User: The target is the translation repressor RelE from Alphaproteobacteria.

Target sequence: MNKPFWKVVFTTKSEKTFFKLEVKVQKQIQGYLRTKIATSMNPRRLGKPLSGKLSGFWRYRVGDYRLICSIQDDELIVLMVTIGHRKDIYH

Starting minibinder: EKEYVLFDLDSPEDKKLYRLVKEVYRENGNRTELDLEELKARAKEASYISDEIKEAFIEEVSSFADKNGNVYFLLFPDQ

Computed backbone of the complex, before any changes:
């Protein structure tokens, strides 16, 4: 490939969480990842870095859901670590 | 941990590719890990998809296949 291309990976836990979501939400998240993240563009152009105990992680918003990710530059992957509804993630 | 081929189901082209993948999924006992060579053969036979889209799809799944020739998808149950 002439251009780096990012791929999305799920941890076992985030995979289980994803499949428990309503199908409408699953479609929204997959479409976001397909069109915005799993591309040749910089995945950090969207979302925000997290701080504190989650320093080093990145957050995306899809509707009422938040995707907490580890962006692994050497492998060109965006690893989905946690998926949660905004009301369940904030504390 | 698996690298998933993804779809945007708001895209008409991705809807057609998703339909193709779901057909292979159903024919193989509802497994979400699908054989690369079967996907390629089915894509070549799909008259409802343009040749340009078939070629792009074949390149993508070939890039994602693991060492055993398996490709992984996020597939929804019917309904």
């Amino acid at each position: 490939m002439n251009k780096p291309f990012w791929k999305v990976v799920f941890t076992t836990k985030s995979e289980k969480t994803f499949f428990k979501l309503e199908v409408k939400v699953q479609k929204q998240i997959q479409g976001y990842l397909r069109t915005k993240i799993a591309t040749s563009m910089n995945p950090r152009r969207l979302g925000k870095p997290l701080s504190g105990k989650l320093s080093g992680f990145w957050r995306y918003r899809v509707g009422d859901y938040r995707l907490i990710c580890s962006i692994q530059d050497d492998e060109l992957i965006v690893l989905m670590v946690t998926i949660g509804h905004r009301k369940d993630i904030y504390h | 941990e698996k690298e998933y081929v993804l779809f945007d189901l708001d895209s008409p082209e991705d809807k057609k590719l998703y339909r193709l993948v779901k057909e292979v999924y159903r024919e193989n006992g509802n497994r979400t890990e699908l054989d690369l060579e079967e996907l390629k053969a089915r894509a070549k036979e799909a008259s409802y998809i343009s040749d340009e889209i078939k070629e792009a799809f074949i390149e993508e799944v070939s890039s994602f296949a693991d060492k055993n020739g398996n490709v992984y998808f996020l597939l929804f149950p019917d309904q």

Model: All structures and outcomes here are computed from models of the interface, not measured.

User: What does the first round, D14Y/E60I in the binder's first and third helices, do?

Model: It is predicted to be severely damaging. D14 and E60 both form salt bridges with target R34, and without them the binder finds no reliable pose. Neither tyrosine nor isoleucine can balance arginine's charge, a likely cause, though their separate effects are unknown.

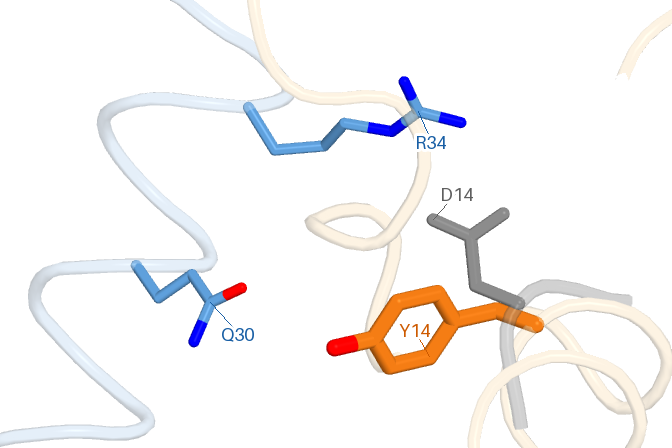
D14Y laid onto the baseline pose by target Q30 and R34, with the old side chain gray, the new one orange and target residues blue. In every panel, a dashed line is a polar contact in that particular model; the discussion ignores those that don't recur across predictions.

User: And F64H, in the third helix?

Model: It is superior by the score and becomes the baseline. Histidine rests against target K7 as phenylalanine does, and binder K2 gains a backbone hydrogen bond with target F10. A more polar ring may suit the neighboring lysine, but the contacts don't show why the distant bond appears.

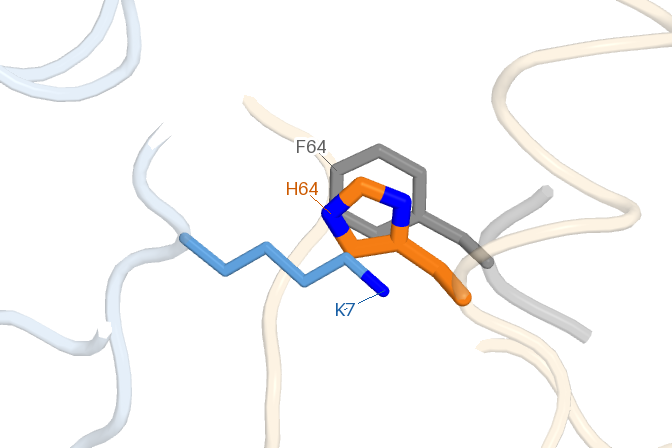
F64H beside target K7.

User: What about Y4E/N30K, both in loops?

Model: The pair is computed to be highly unfavorable, leaving no dependable pose. Y4 pairs its backbone with target V8, lies against F10 and hydrogen-bonds to E15, while binder N30 has no consistent contact. Losing the ring and putting an acid near E15 is the likelier cause, though Y4E is not tested alone.

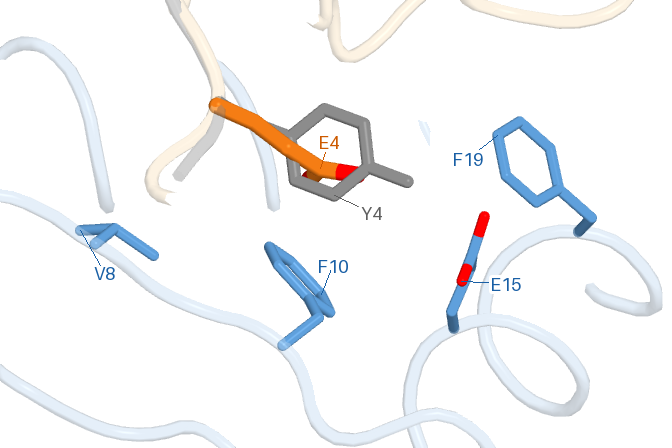
Y4E laid onto the baseline pose near target V8, F10, E15 and F19.

User: How does F76L, in the C-terminal loop, fare?

Model: This replacement is predicted to be advantageous and is carried forward. Leucine keeps phenylalanine's contacts with target V23, Q26 and K27, and binder P77 now reaches V23 too. The smaller hydrophobic side chain may let the loop settle closer to the target helix.

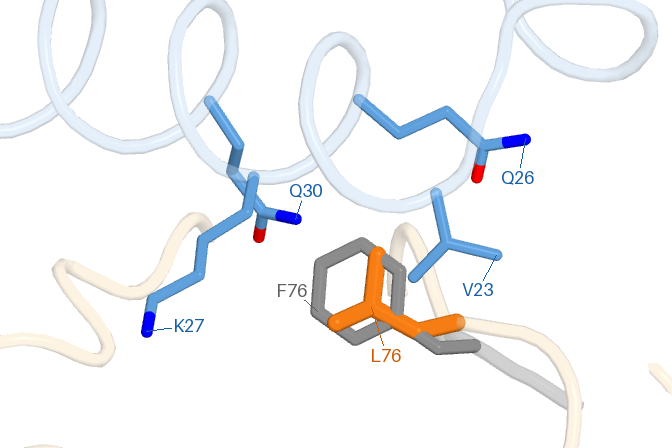
F76L beside target V23, Q26, K27 and Q30.

User: Next are two loop replacements, L6T/I49L.

Model: They are far inferior by the score, and the pose becomes uncertain. L6 nestles among target V8, Q30, L33 and R34, with a backbone hydrogen bond to R34, whereas I49 makes no lasting contact. Threonine, shorter and more polar, probably fills that site poorly, though I49L may contribute.

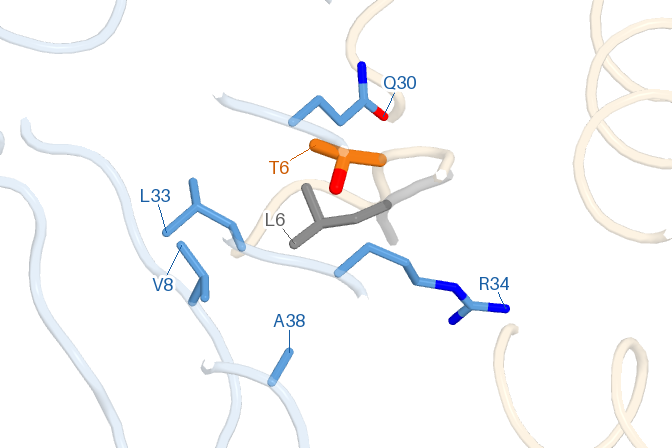
L6T laid onto the baseline pose among target V8, Q30, L33 and R34.

User: What happens with L6R alone?

Model: The prediction is severely damaging, again with no reliable pose. Arginine would bring a long, charged side chain to greasy target V8 and L33, right beside positive R34. This single replacement suggests that the site depends on leucine's nonpolar fit.

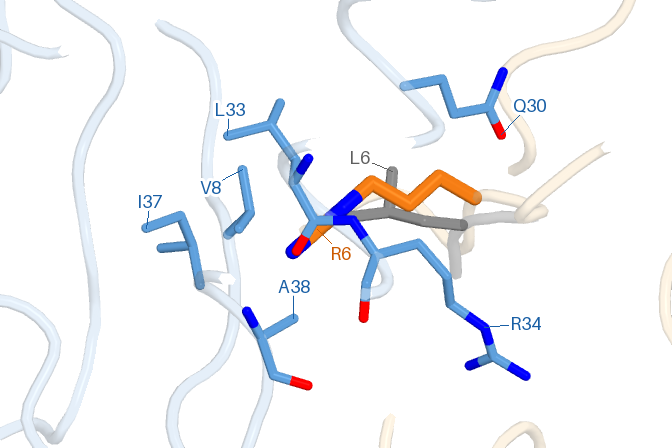
L6R laid onto the baseline pose among target V8, Q30, L33 and R34.

User: And E1G/E45A, at the N-terminus and in the second helix?

Model: Together they are computed to be favorable, giving a new baseline. E1 lies against target V9 and L79, while glycine only grazes V9 and F10. Position 45 has no regular target contact either way. The contacts don't explain the gain, and neither replacement can take the credit alone.

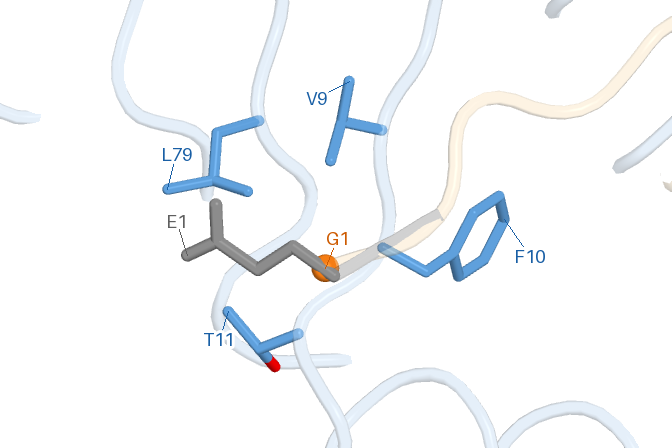
E1G near target V9, F10, T11 and L79.

User: What comes of E3A/V61I/S62E?

Model: The trio is superior by the score, and all three stay. Loop residue E3 gives up a salt bridge with target K7 and packing against V9, leaving alanine just brushing V8 and V9. Positions 61 and 62, in the third helix, make no sustained contact, and binder E59 loses touch with target M1. That salt bridge appears dispensable, but the source of the gain is unclear.

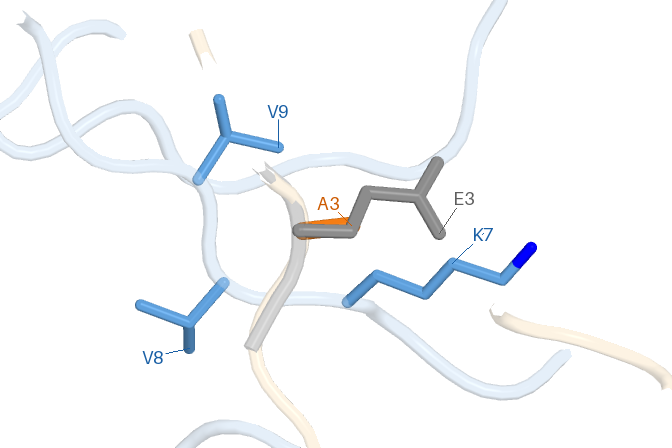
E3A beside target K7, V8 and V9.

User: How about L9N, in the N-terminal loop?

Model: It is predicted to be damaging. Asparagine still touches target K27, but binder D10 loses its salt bridge to that lysine. Leucine may hold the lysine's hydrocarbon stem in place for the charge pairing.

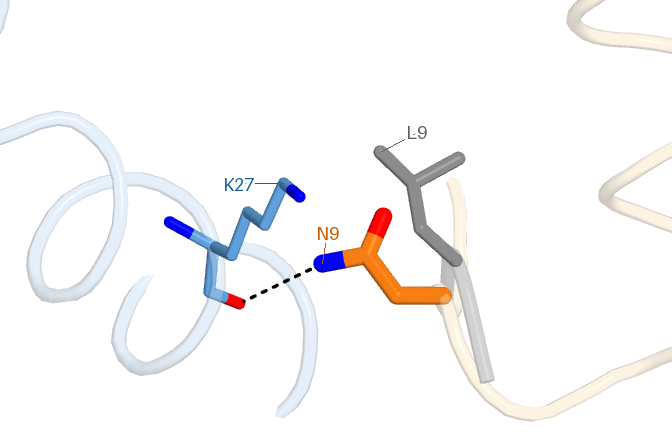
L9N beside target K27.

User: What does L6F/L74E do to the two terminal loops?

Model: It is computed to be very unfavorable, with no trustworthy pose. L74 sits against target F10, F18, F19 and Q30, and its backbone hydrogen-bonds to Q30. Glutamate would bury a charge among those aromatic rings, while phenylalanine may crowd the L6 site by target V8 and L33. Either could be responsible.

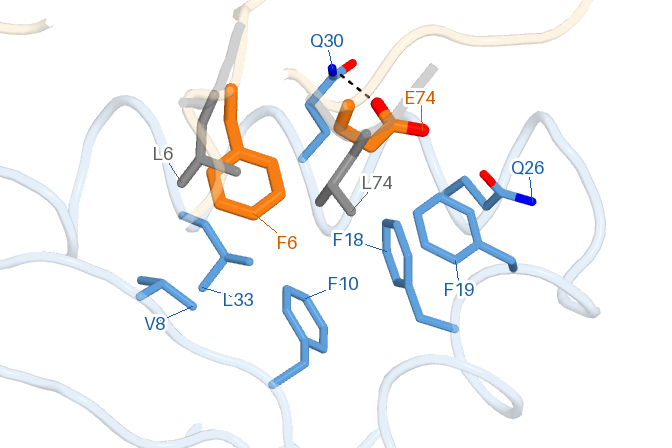
L6F and L74E near target V8, F10, F18, F19, Q30 and L33.

User: And F7I/E60T/L76M?

Model: By the score, this round is far inferior. Isoleucine keeps F7's backbone hydrogen bond to target Q30, and methionine touches V23, Q26 and K27, where the baseline's L76 now touches only the first two. Threonine, however, loses E60's salt bridge with target R34. Binder D10's bridge to K27 and a hydrogen bond from binder S63 to K7 also go. The lost charge pairs plausibly matter, but no replacement is isolated.

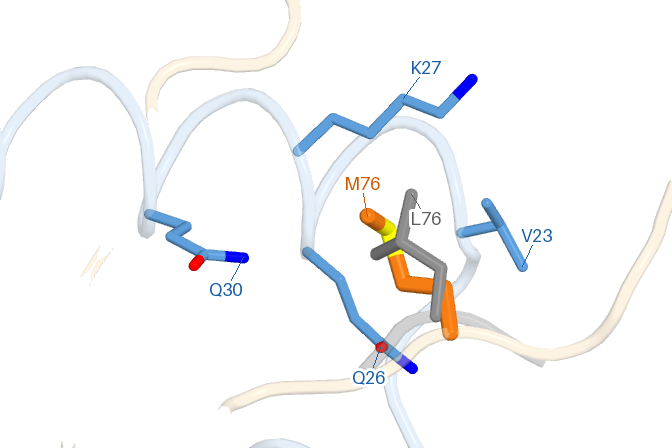
L76M beside target V23, Q26, K27 and Q30.

User: What about Y4F/D8P in the N-terminal loop?

Model: Heavy damage is predicted, and no pose is convincing. Phenylalanine lacks the hydroxyl that Y4 can offer target E15. D8 rests on target R34 and T35, and proline there removes a negative charge and constrains the backbone. This round cannot separate the two effects.

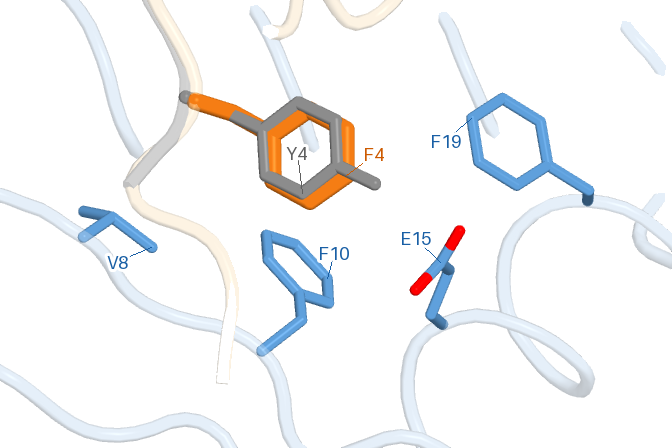
Y4F laid onto the baseline pose near target V8, F10, E15 and F19.

User: How does A3W turn out?

Model: It is computed to be strongly unfavorable. Tryptophan presses against target K7, V9 and I77, where alanine scarcely reaches the surface. Yet binder K2 loses its backbone bond with target F10, and binder S63 loses both hydrogen bonds to K7. The bulky ring seems to displace its neighbors, costing more than it adds.

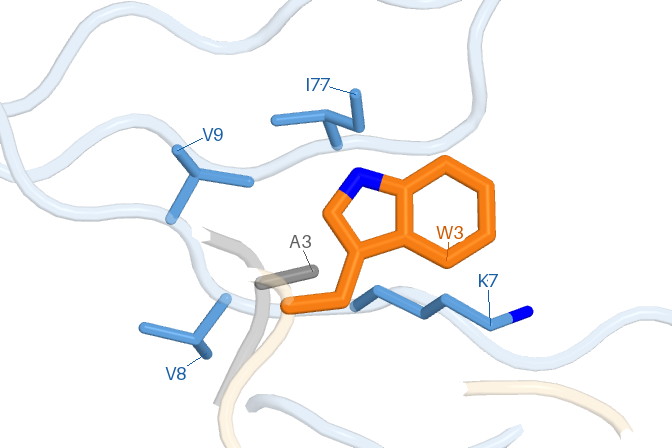
A3W beside target K7, V8, V9 and I77.

User: And F7Y, further along that loop?

Model: That replacement is inferior by the score. Both residues make the same backbone hydrogen bond to target Q30, so the contacts don't account for the added hydroxyl's cost.

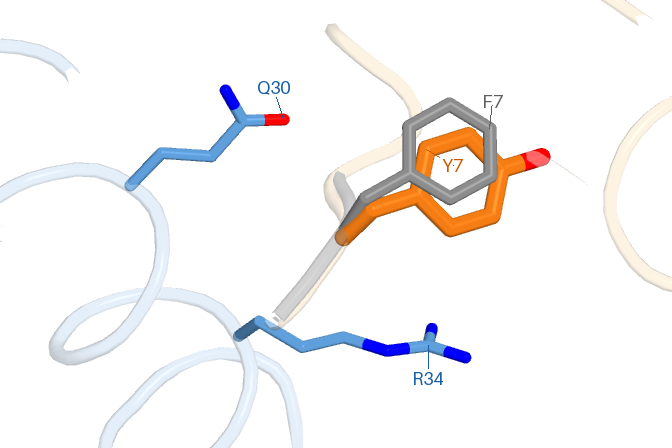
F7Y near target Q30 and R34.

User: What does L75Y do in the C-terminal loop?

Model: It is predicted to be damaging. Leucine only skims target F19, and tyrosine skims F19 and Q26. Meanwhile, binder L76 loses its packing against Q26, and binder K2 its backbone bond with target F10. The ring may shift the loop without earning a firm contact.

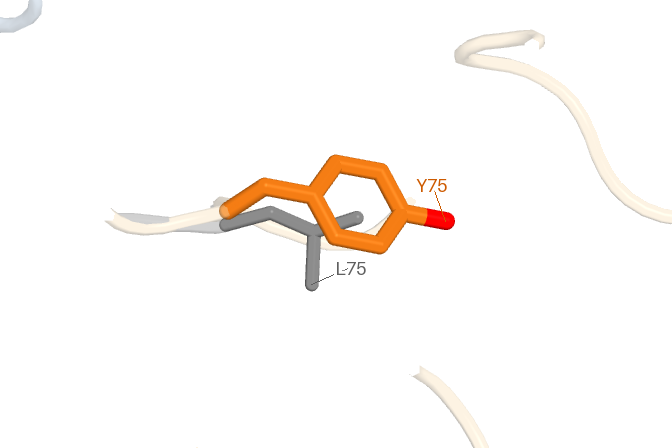
L75Y, with no target residue close enough to be drawn.

User: And K2Y/H64Q/L75M?

Model: The combination is computed to be unfavorable. K2's backbone bond with target F10 and salt bridge with E15 give way to faint tyrosine contacts with V8, V9 and F10. Glutamine hardly reaches target K7, which H64 rests on, and methionine, like L75, only grazes F19. Binder A3 gains contact with K7, but S63 loses a hydrogen bond to it, and L76 leaves target V23. The losses at position 2 are a plausible cause, though all three may contribute.

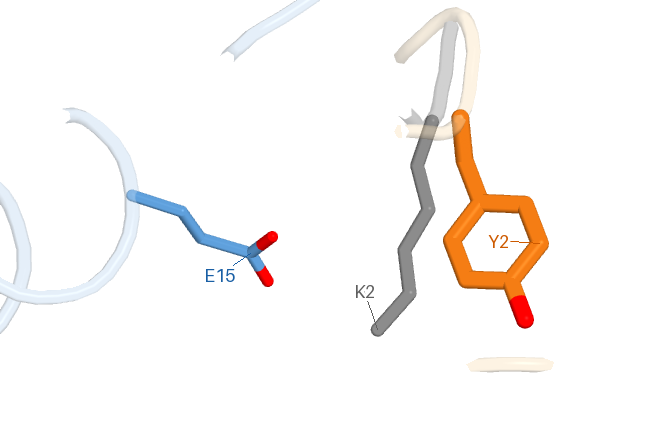
K2Y beside target E15.

User: Which design is best overall?

Model: It is the baseline from round eight, carrying E1G/E3A/E45A/V61I/S62E/F64H/F76L. It is far superior to the start by the score, and its interface is predicted with confidence.

Final sequence: GKAYVLFDLDSPEDKKLYRLVKEVYRENGNRTELDLEELKARAKAASYISDEIKEAFIEEIESHADKNGNVYFLLLPDQ

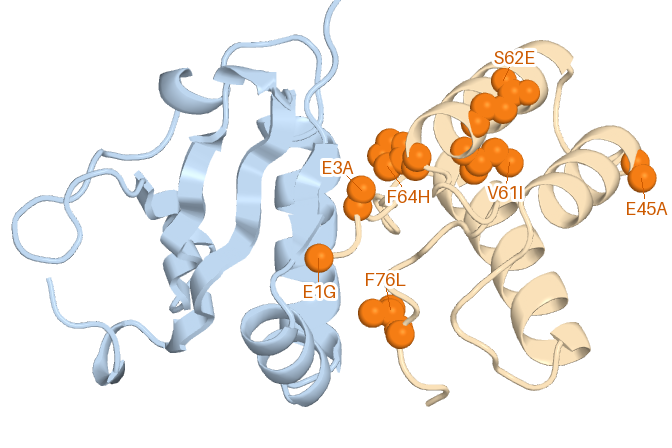
The whole final complex, with the target pale blue, the binder pale orange and side chains that differ from the start as orange spheres.

User: What does this target want from a binder?

Model: The predictions favor two hydrophobic anchors: leucine at binder position 6, beside target V8 and L33, and leucine at 74, against F10, F18 and F19. They also favor backbone pairing of binder K2 and Y4 with the target strand at F10 and V8, with lysine's charge and tyrosine's hydroxyl available to target E15. Acidic D14 and E60 meet target R34, while D10, helped by L9, meets K27. The support for positions 2, 4, 14, 60 and 74 comes from combined replacements, so their individual weight is less certain.

At the edges, the models prefer leucine to phenylalanine at binder position 76, by target V23, and histidine to phenylalanine at 64, where it joins S63 against target K7. They argue against charge at the hydrophobic anchors, removing the acids around R34, a large ring at position 3, asparagine at 9, and tyrosine at 7 or 75.